# Fitting a nanobody to the helix and strand of YhbY

How do you grip a surface that mixes greasy patches, exposed backbone and charges of both signs? That is the problem posed by this site on YhbY, a ribosome assembly RNA-binding protein from a Bacillota bacterium. Covering nonpolar surface generally pays, but every polar group pulled out of water needs a new partner.

The target sequence: MLSSKARSYLRMMGNELEPVVYIGREGVSEAIISQADGVLETRELVKVRLLPDKGLTARAIAEILAGATGADIVQVVGNNFLLFRASVKKPRIELPAD

The starting binder, a 121-residue nanobody: QVQLVESGGGLVQAGGSLRLSCAASGFTVSDFSPWWYRQAPGKEREWVAAITLEPDVTWYADSVKGRFTISRDNAKNTVYLQMNSLKPEDTAVYYCNVNRNTEDEPRINYWGQGTQVTVSA

Folding the sequences together gives this model.
């Protein structure tokens, strides 16, 4: 789906983003999934922050949230991760051609 | 040839149990993250259960937590969903999926054709 070039482009864009979804000790709830789904549709590239907690890793949470929302994992760094899902109705991010 | 084939669906009374199987061929299931999704009539497909890649963690949607169990048997190259205490709202087509969704690789998804589960009141 995402090429290597597109992933690099999205990571560069992501450096400027602030987290808009925060995941706490309850992990990936229905409310979090609904929130993430909404912001993915409006923004396409979304930074998520995992608040520190025992037994939860950013990589596992990113897998779960990405699978629940149909997103690609673009980056996992520390307790932050980037998700990307192109809007079907109104794409906003133009990815570089391969 | 890559293939996932679900089986074990059917009609069951509320409170009953079913075990879904998803047989994989053409690839090794342990190299992927197994997922179960479901789609009820008139609704969007929703996530039900998963085993993540790294770390290997099971996770469940709130609606099935405590009632459903995902597992796999690597010797049989098969993924399972044990469904207990079934409710009419669990009625759906259940889809097996395996995927790899990592930051360094193109995402890979393989889907089964689905198996119908119907829970009567």
């Amino acid at each position: 789906m995402l090429s290597s070039k597109a992933r690099s482009y999205l990571r560069m864009m992501g450096n400027e983003l602030e987290p808009v979804v925060y995941i706490g000790r309850e992990g990936v709830s229905e409310a979090i999934i609904s929130q993430a789904d909404g912001v993915l549709e409006t923004r396409e590239l979304v930074k998520v922050r995992l608040l520190p907690d025992k037994g939860l890793t950013a990589r596992a949470i990113a897998e779960i949230l990405a699978g629940a929302t149909g997103a690609d994992i673009v980056q996992v760094v520390g307790n932050n991760f980037l998700l990307f899902r192109a809007s079907v109705k109104k794409p906003r991010i133009e990815l570089p051609a391969d | 040839q890559v293939q996932l084939v679900e089986s074990g669906g059917g009609l069951v009374q509320a409170g009953g149990s079913l075990r879904l199987s998803c047989a994989a061929s053409g690839f090794t299931v342990s190299d992927f993250s197994p997922w179960w999704y479901r789609q009820a009539p008139g609704k969007e497909r929703e996530w039900v259960a998963a085993i993540t890649l790294e770390p290997d963690v099971t996770w469940y949607a709130d609606s099935v937590k405590g009632r459903f169990t995902i597992s796999r048997d690597n010797a049989k190259n098969t993924v399972y969903l044990q469904m207990n205490s079934l409710k009419p709202e669990d009625t759906a087509v259940y889809y097996c999926n395996v995927n790899r969704n990592t930051e360094d690789e193109p995402r890979i998804n393989y889907w089964g054709q689905g198996t119908q589960v119907t829970v009567s009141a």

Every structure and binding effect here comes from a computational prediction, with nothing measured. Residues are numbered sequentially along each chain, without an antibody numbering scheme.

At the start, the binder's CDR1 and CDR2 loops and nearby framework cover the target helix carrying E63 and I64. CDR3 reaches the target strand from D72 to V76 and the arginines R7, R11 and R59. Each design makes one swap in the reference, meaning the best design so far.

## The tips of CDR2 and CDR3

P55R replaces a CDR2 proline that rests against target T57 and A60. Binding-wise, the variant is predicted to be improved. The arginine keeps only the T57 contact, but binder L53 now leans on target E63, and binder E54 on target A60. No new salt bridge appears, so the benefit may come from a loop that settles better without proline's rigid ring. P55R joins the reference.

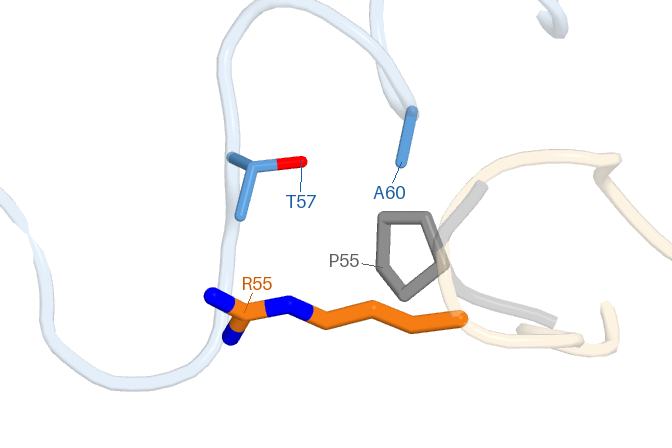
P55R beside target T57 and A60, with the old side chain in gray, the new one in orange and target residues in blue. The close-ups each come from a single predicted structure, whose polar contacts are dashed; the discussion ignores those that don't recur across predictions.

E103D shortens a CDR3 glutamate that forms a salt bridge with target R59, lies against Q75 and V76, and makes backbone-mediated hydrogen bonds with R11 and V76. With E103D, computed binding comes out about equal to the reference. Aspartate preserves all these contacts, suggesting some latitude in the acid's length. The reference keeps glutamate.

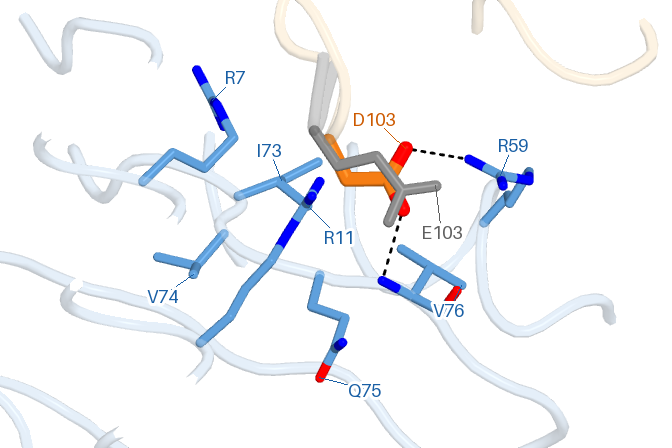
E103D among target R7, R11, R59 and the strand from I73 to V76.

E103V puts a branched, nonpolar side chain in place of that same partner of target R59. The prediction flags a possible affinity loss. Valine touches target V74 and Q75, but the salt bridge and hydrogen bonds are gone. Nonpolar contact apparently cannot repay that loss, and the swap is dropped.

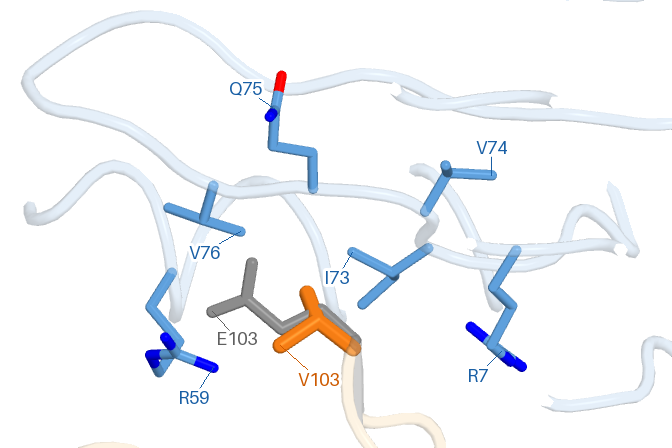
E103V with target R7, R59 and residues I73 to V76.

## Facing the helix

S33F enlarges a CDR1 serine that only grazes target E63. According to the prediction, it makes the binder much worse at holding the target. The ring does reach target E63 and I64, and some contacts form elsewhere. However, binder T52 loses its contacts with target A60 and E63, and binder L53 loses its backbone hydrogen bond to E63. The bulky ring probably crowds CDR2 out of position.

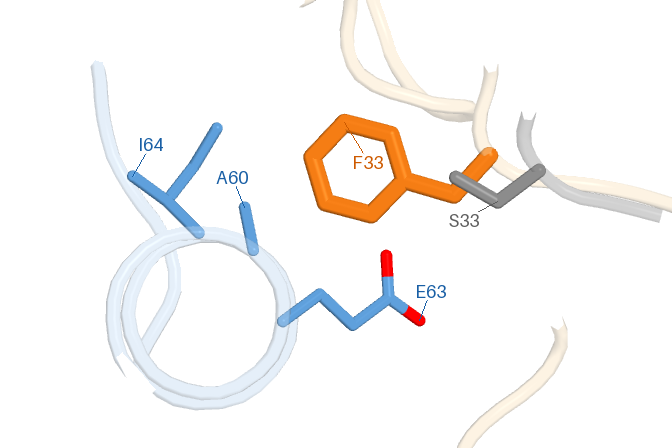
S33F next to target A60, E63 and I64.

E54K reverses the charge of a CDR2 glutamate that sits against target R59 and A60 and bonds to E63 through its own backbone. Here's the takeaway: modelled binding deteriorates. The lysine finds no lasting contact with the target. A likely reading is that an acid suits the space beside positively charged R59 and helps hold this stretch of backbone in place.

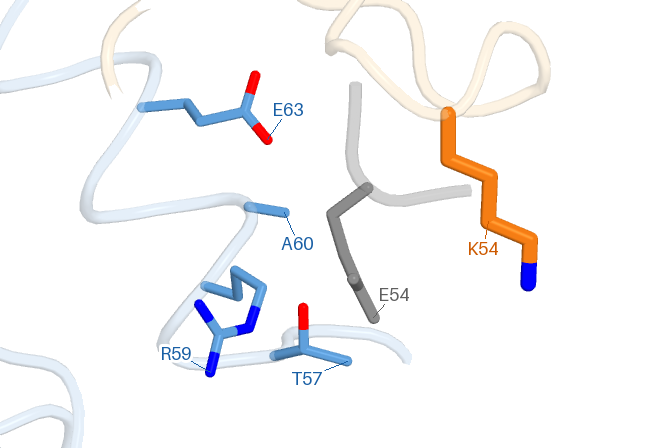
E54K near target T57, R59, A60 and E63.

## Backbone bonds to target R7 and E63

T102I makes a CDR3 threonine larger and nonpolar, at a position whose backbone hydrogen-bonds to target R7. Seemingly, the variant's predicted affinity is about the same as the reference's. Isoleucine only brushes target R7 and I73. The R7 bond disappears, as does the bond from binder E103 to target R11, and the contacts don't explain why this costs so little. Threonine stays.

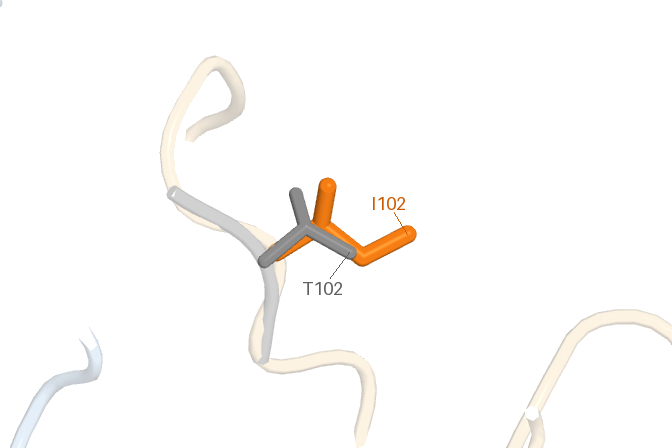
T102I, with no target residue near enough to be drawn.

T102S instead trims a methyl group from the same threonine. Binding-wise, this design is essentially unchanged in the model. Serine keeps the backbone bond to target R7, while a few packing contacts shift elsewhere. Neither swap at this position is kept, and together they suggest that its side chain matters little.

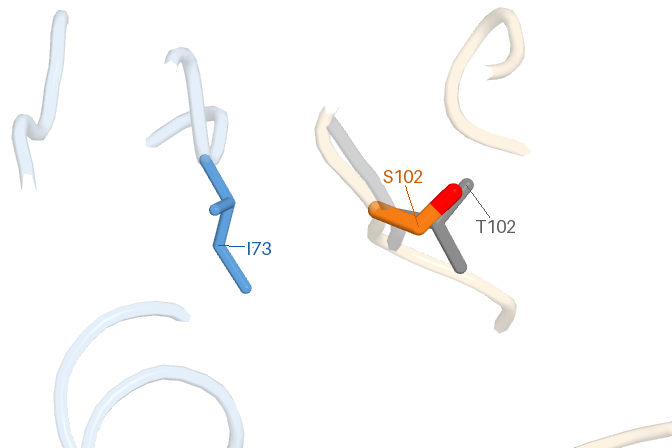
T102S alongside target I73.

L53D puts an acid in place of the CDR2 leucine that both touches target E63 and bonds to it through the backbone. With L53D, predicted binding comes out weaker than for the reference. The backbone bond survives, but two negative charges now sit close together, and binder W59 loses contact with target G27 and L56. Repulsion is a plausible cause.

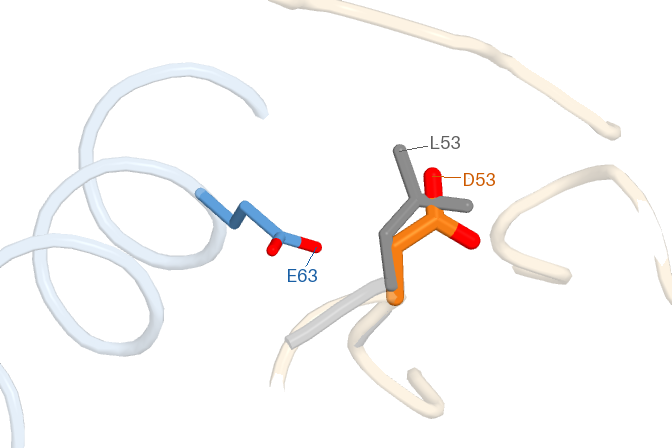
L53D beside target E63.

E105Q neutralizes a CDR3 glutamate whose backbone bonds to target R7. The prediction flags this one as possibly making no difference to affinity. Glutamine makes the same bond, which presumably has no need of a charged side chain. The reference stays as it is.

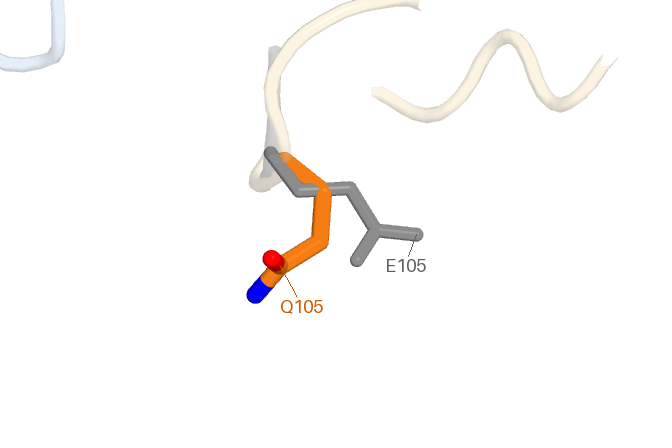
E105Q, with no target residue within drawing distance.

## Around target E63

S33T adds a methyl group to the CDR1 serine at the fringe of target E63. According to the prediction, it makes the binder better at holding the target. Threonine now hydrogen-bonds to E63. Binder W35 gains contact with target A68, binder W47 bonds to that alanine's backbone, and binder V57 meets target A60. In exchange, binder Y37 loses its bond to target G67, and binder W59 leaves target G27 and L56.

Threonine's branching may aim the hydroxyl at E63 without the crowding of a ring. The reference now carries both P55R and S33T.

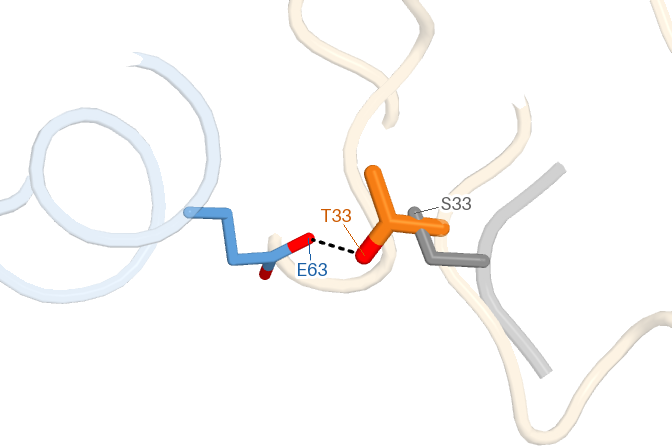
S33T with target E63.

T52S removes a methyl group from a CDR2 threonine nestled against target A60, E63 and I64. The takeaway here is that computed binding holds steady. Serine gives up I64, while binder E54 gains a salt bridge to target R59 and binder R55 bonds to the backbone of target K54. These changes may cancel out, and the swap is not kept.

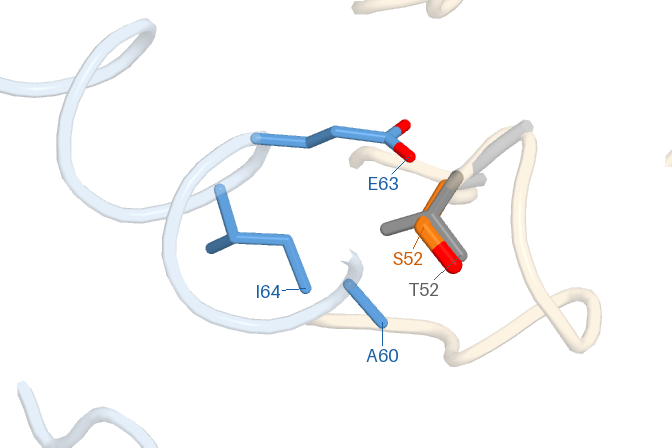
T52S facing target A60, E63 and I64.

L53A shrinks the CDR2 leucine, which in this reference contacts target E63 only through a backbone hydrogen bond. The variant's modelled affinity seems to match the reference's. Alanine keeps that bond, so leucine's bulk looks dispensable. Farther away, binder D104 loses its salt bridge to target R11. Leucine remains in the reference.

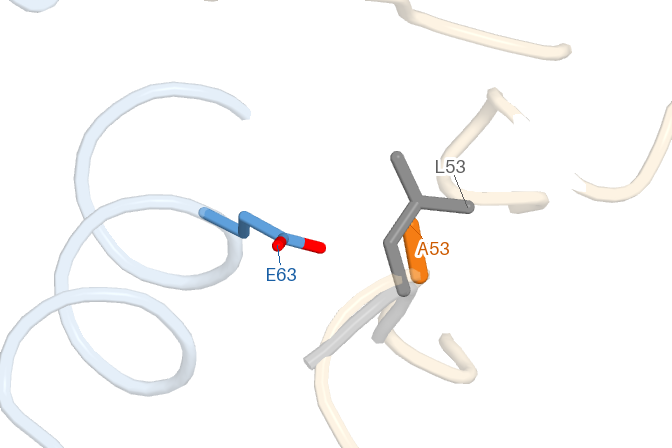
L53A next to target E63.

L53R places a positive charge at the same position, beside the backbone bond to target E63. Binding-wise, the variant is predicted to be severely impaired. Arginine keeps the bond and even adds a salt bridge to E63. But binder T52 slips off target E63, binder E54 leaves target R59, and binder W47 loses its bond to target A68. With aspartate also faring poorly and alanine tolerated, charge of either sign appears to unsettle this position's surroundings.

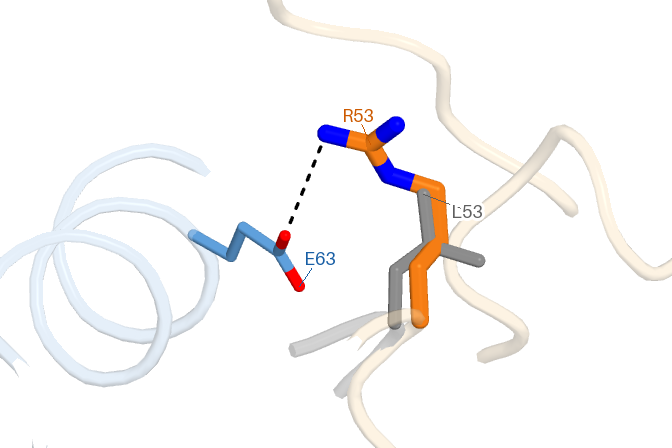
L53R alongside target E63.

## The arginine patch and the helix flank

D104T replaces the CDR3 aspartate that pairs with target R11. With D104T, expected binding comes out about level with the reference. Threonine merely skims target R7, and both the salt bridge and binder E103's backbone bond to R11 vanish. Perhaps these links are worth little because water competes for them. The swap is not carried forward.

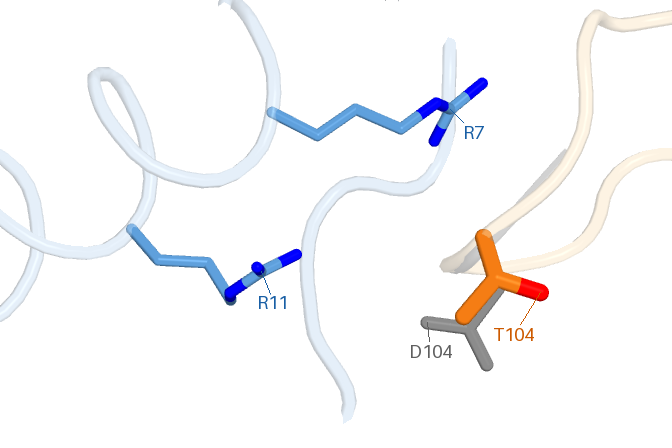
D104T near target R7 and R11.

V57Y installs a large aromatic side chain where a CDR2 valine touches target A60. The model's flag reads: possibly no effect on affinity. Tyrosine lies against target L56, I61 and I64 instead, apparently trading one patch for another of similar value. Valine stays.

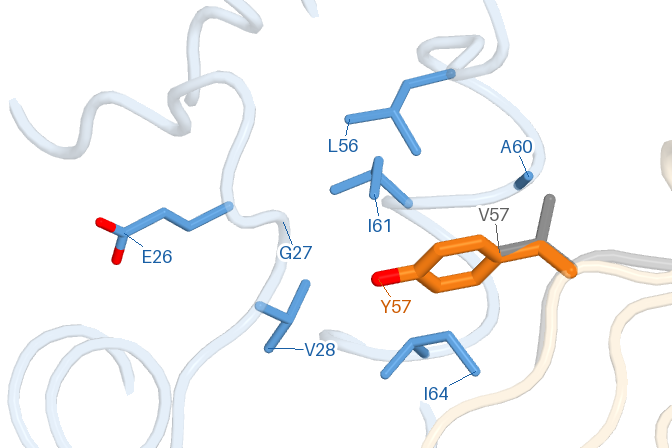
V57Y among target residues including V28, L56, A60, I61 and I64.

E103Y brings a ring to the CDR3 glutamate, which now pairs with target R59, lines V74 to V76, and makes backbone-mediated bonds with R7, R11 and V76. According to the prediction, the binder becomes far worse at holding the target. Tyrosine covers target I73 to V76 and keeps the R7 and R11 bonds. It loses the R59 salt bridge and the V76 bond, and binder D104 parts from target R11. Of the replacements tried here, only aspartate holds up, which points to the carboxylate as the important feature.

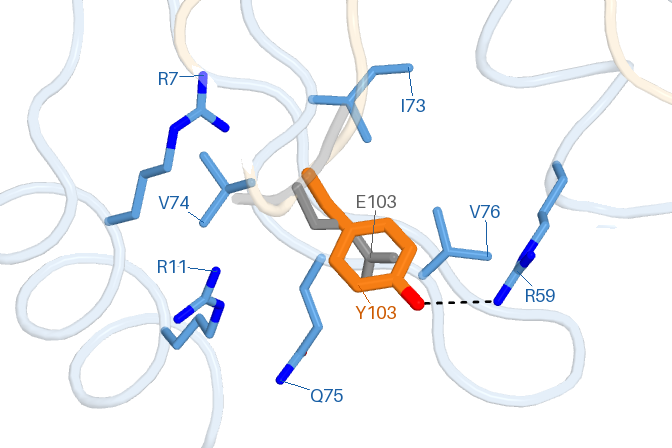
E103Y with target R7, R11, R59 and the strand from I73 to V76.

## The helix face from target R59 to E63

E54L puts a nonpolar side chain in place of the CDR2 glutamate that rests on target R59 and A60 and bonds to E63 through its backbone. Seemingly, its computed affinity is much lower than the reference's. Leucine hardly reaches E63, and binder T52 and R55 lose their contacts with target E63 and T57, respectively. As with lysine, removing the acid seems to cost this position its footing on the helix.

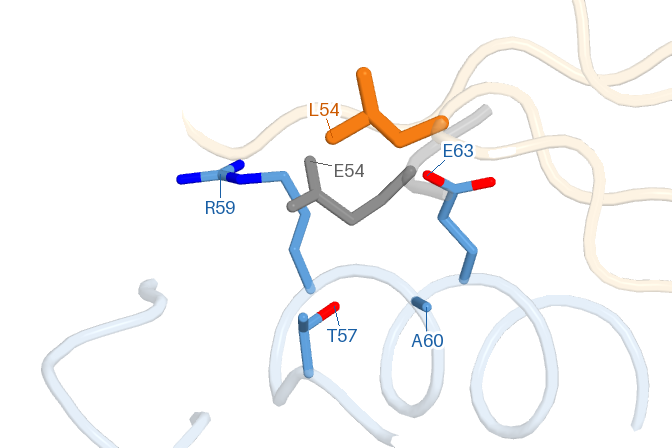
E54L beside target T57, R59, A60 and E63.

T33A cuts back the CDR1 threonine that hydrogen-bonds to target E63. Here's the takeaway: predicted binding deteriorates sharply. Alanine has no hydroxyl to offer and makes only glancing contact with E63. Binder W47 also loses its bond to target A68, and binder E103 lets go of target R7 and V74. Taken with serine and phenylalanine, this suggests a need for a well-aimed hydroxyl on a compact side chain.

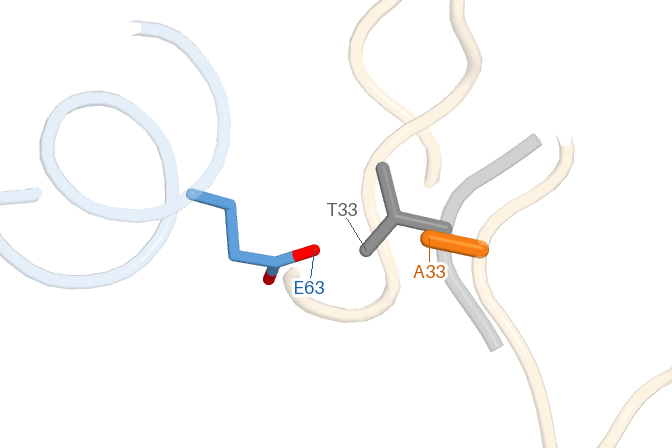
T33A facing target E63.

## What this surface asks of a binder

The best design carries P55R and S33T. It is predicted to bind far better than the starting nanobody, and its interface is modelled with confidence.

Its sequence: QVQLVESGGGLVQAGGSLRLSCAASGFTVSDFTPWWYRQAPGKEREWVAAITLERDVTWYADSVKGRFTISRDNAKNTVYLQMNSLKPEDTAVYYCNVNRNTEDEPRINYWGQGTQVTVSA

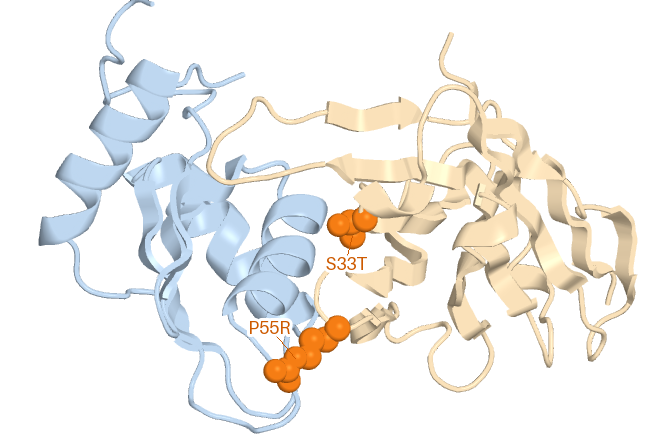
The whole final complex, with the target in pale blue, the binder in pale orange, and the P55R and S33T side chains as orange spheres.

Along the helix, the predictions favor neutral hydrogen-bond partners for target E63: threonine at binder position 33 and the backbone of positions 53 and 54. They prefer an uncharged side chain at 53, glutamate at 54, and arginine over proline at 55. Binder W35, W47 and W59 cover the nonpolar surface around target I33, I64 and A68, though no swap tests them.

Along the strand, they favor an acid at binder position 103, within reach of target R59 and the V76 backbone. Binder N101 and R107 add polar contacts that are also untested. Binder positions 52, 57, 102, 104 and 105 tolerate the swaps tried, without a clear gain.

The changes to avoid, on these predictions, are a bulky ring or a missing hydroxyl at binder position 33, either charge at 53, and loss of the acid at 54 or 103. A new salt bridge or a broader contact can still be a poor trade if the bonds around it are lost.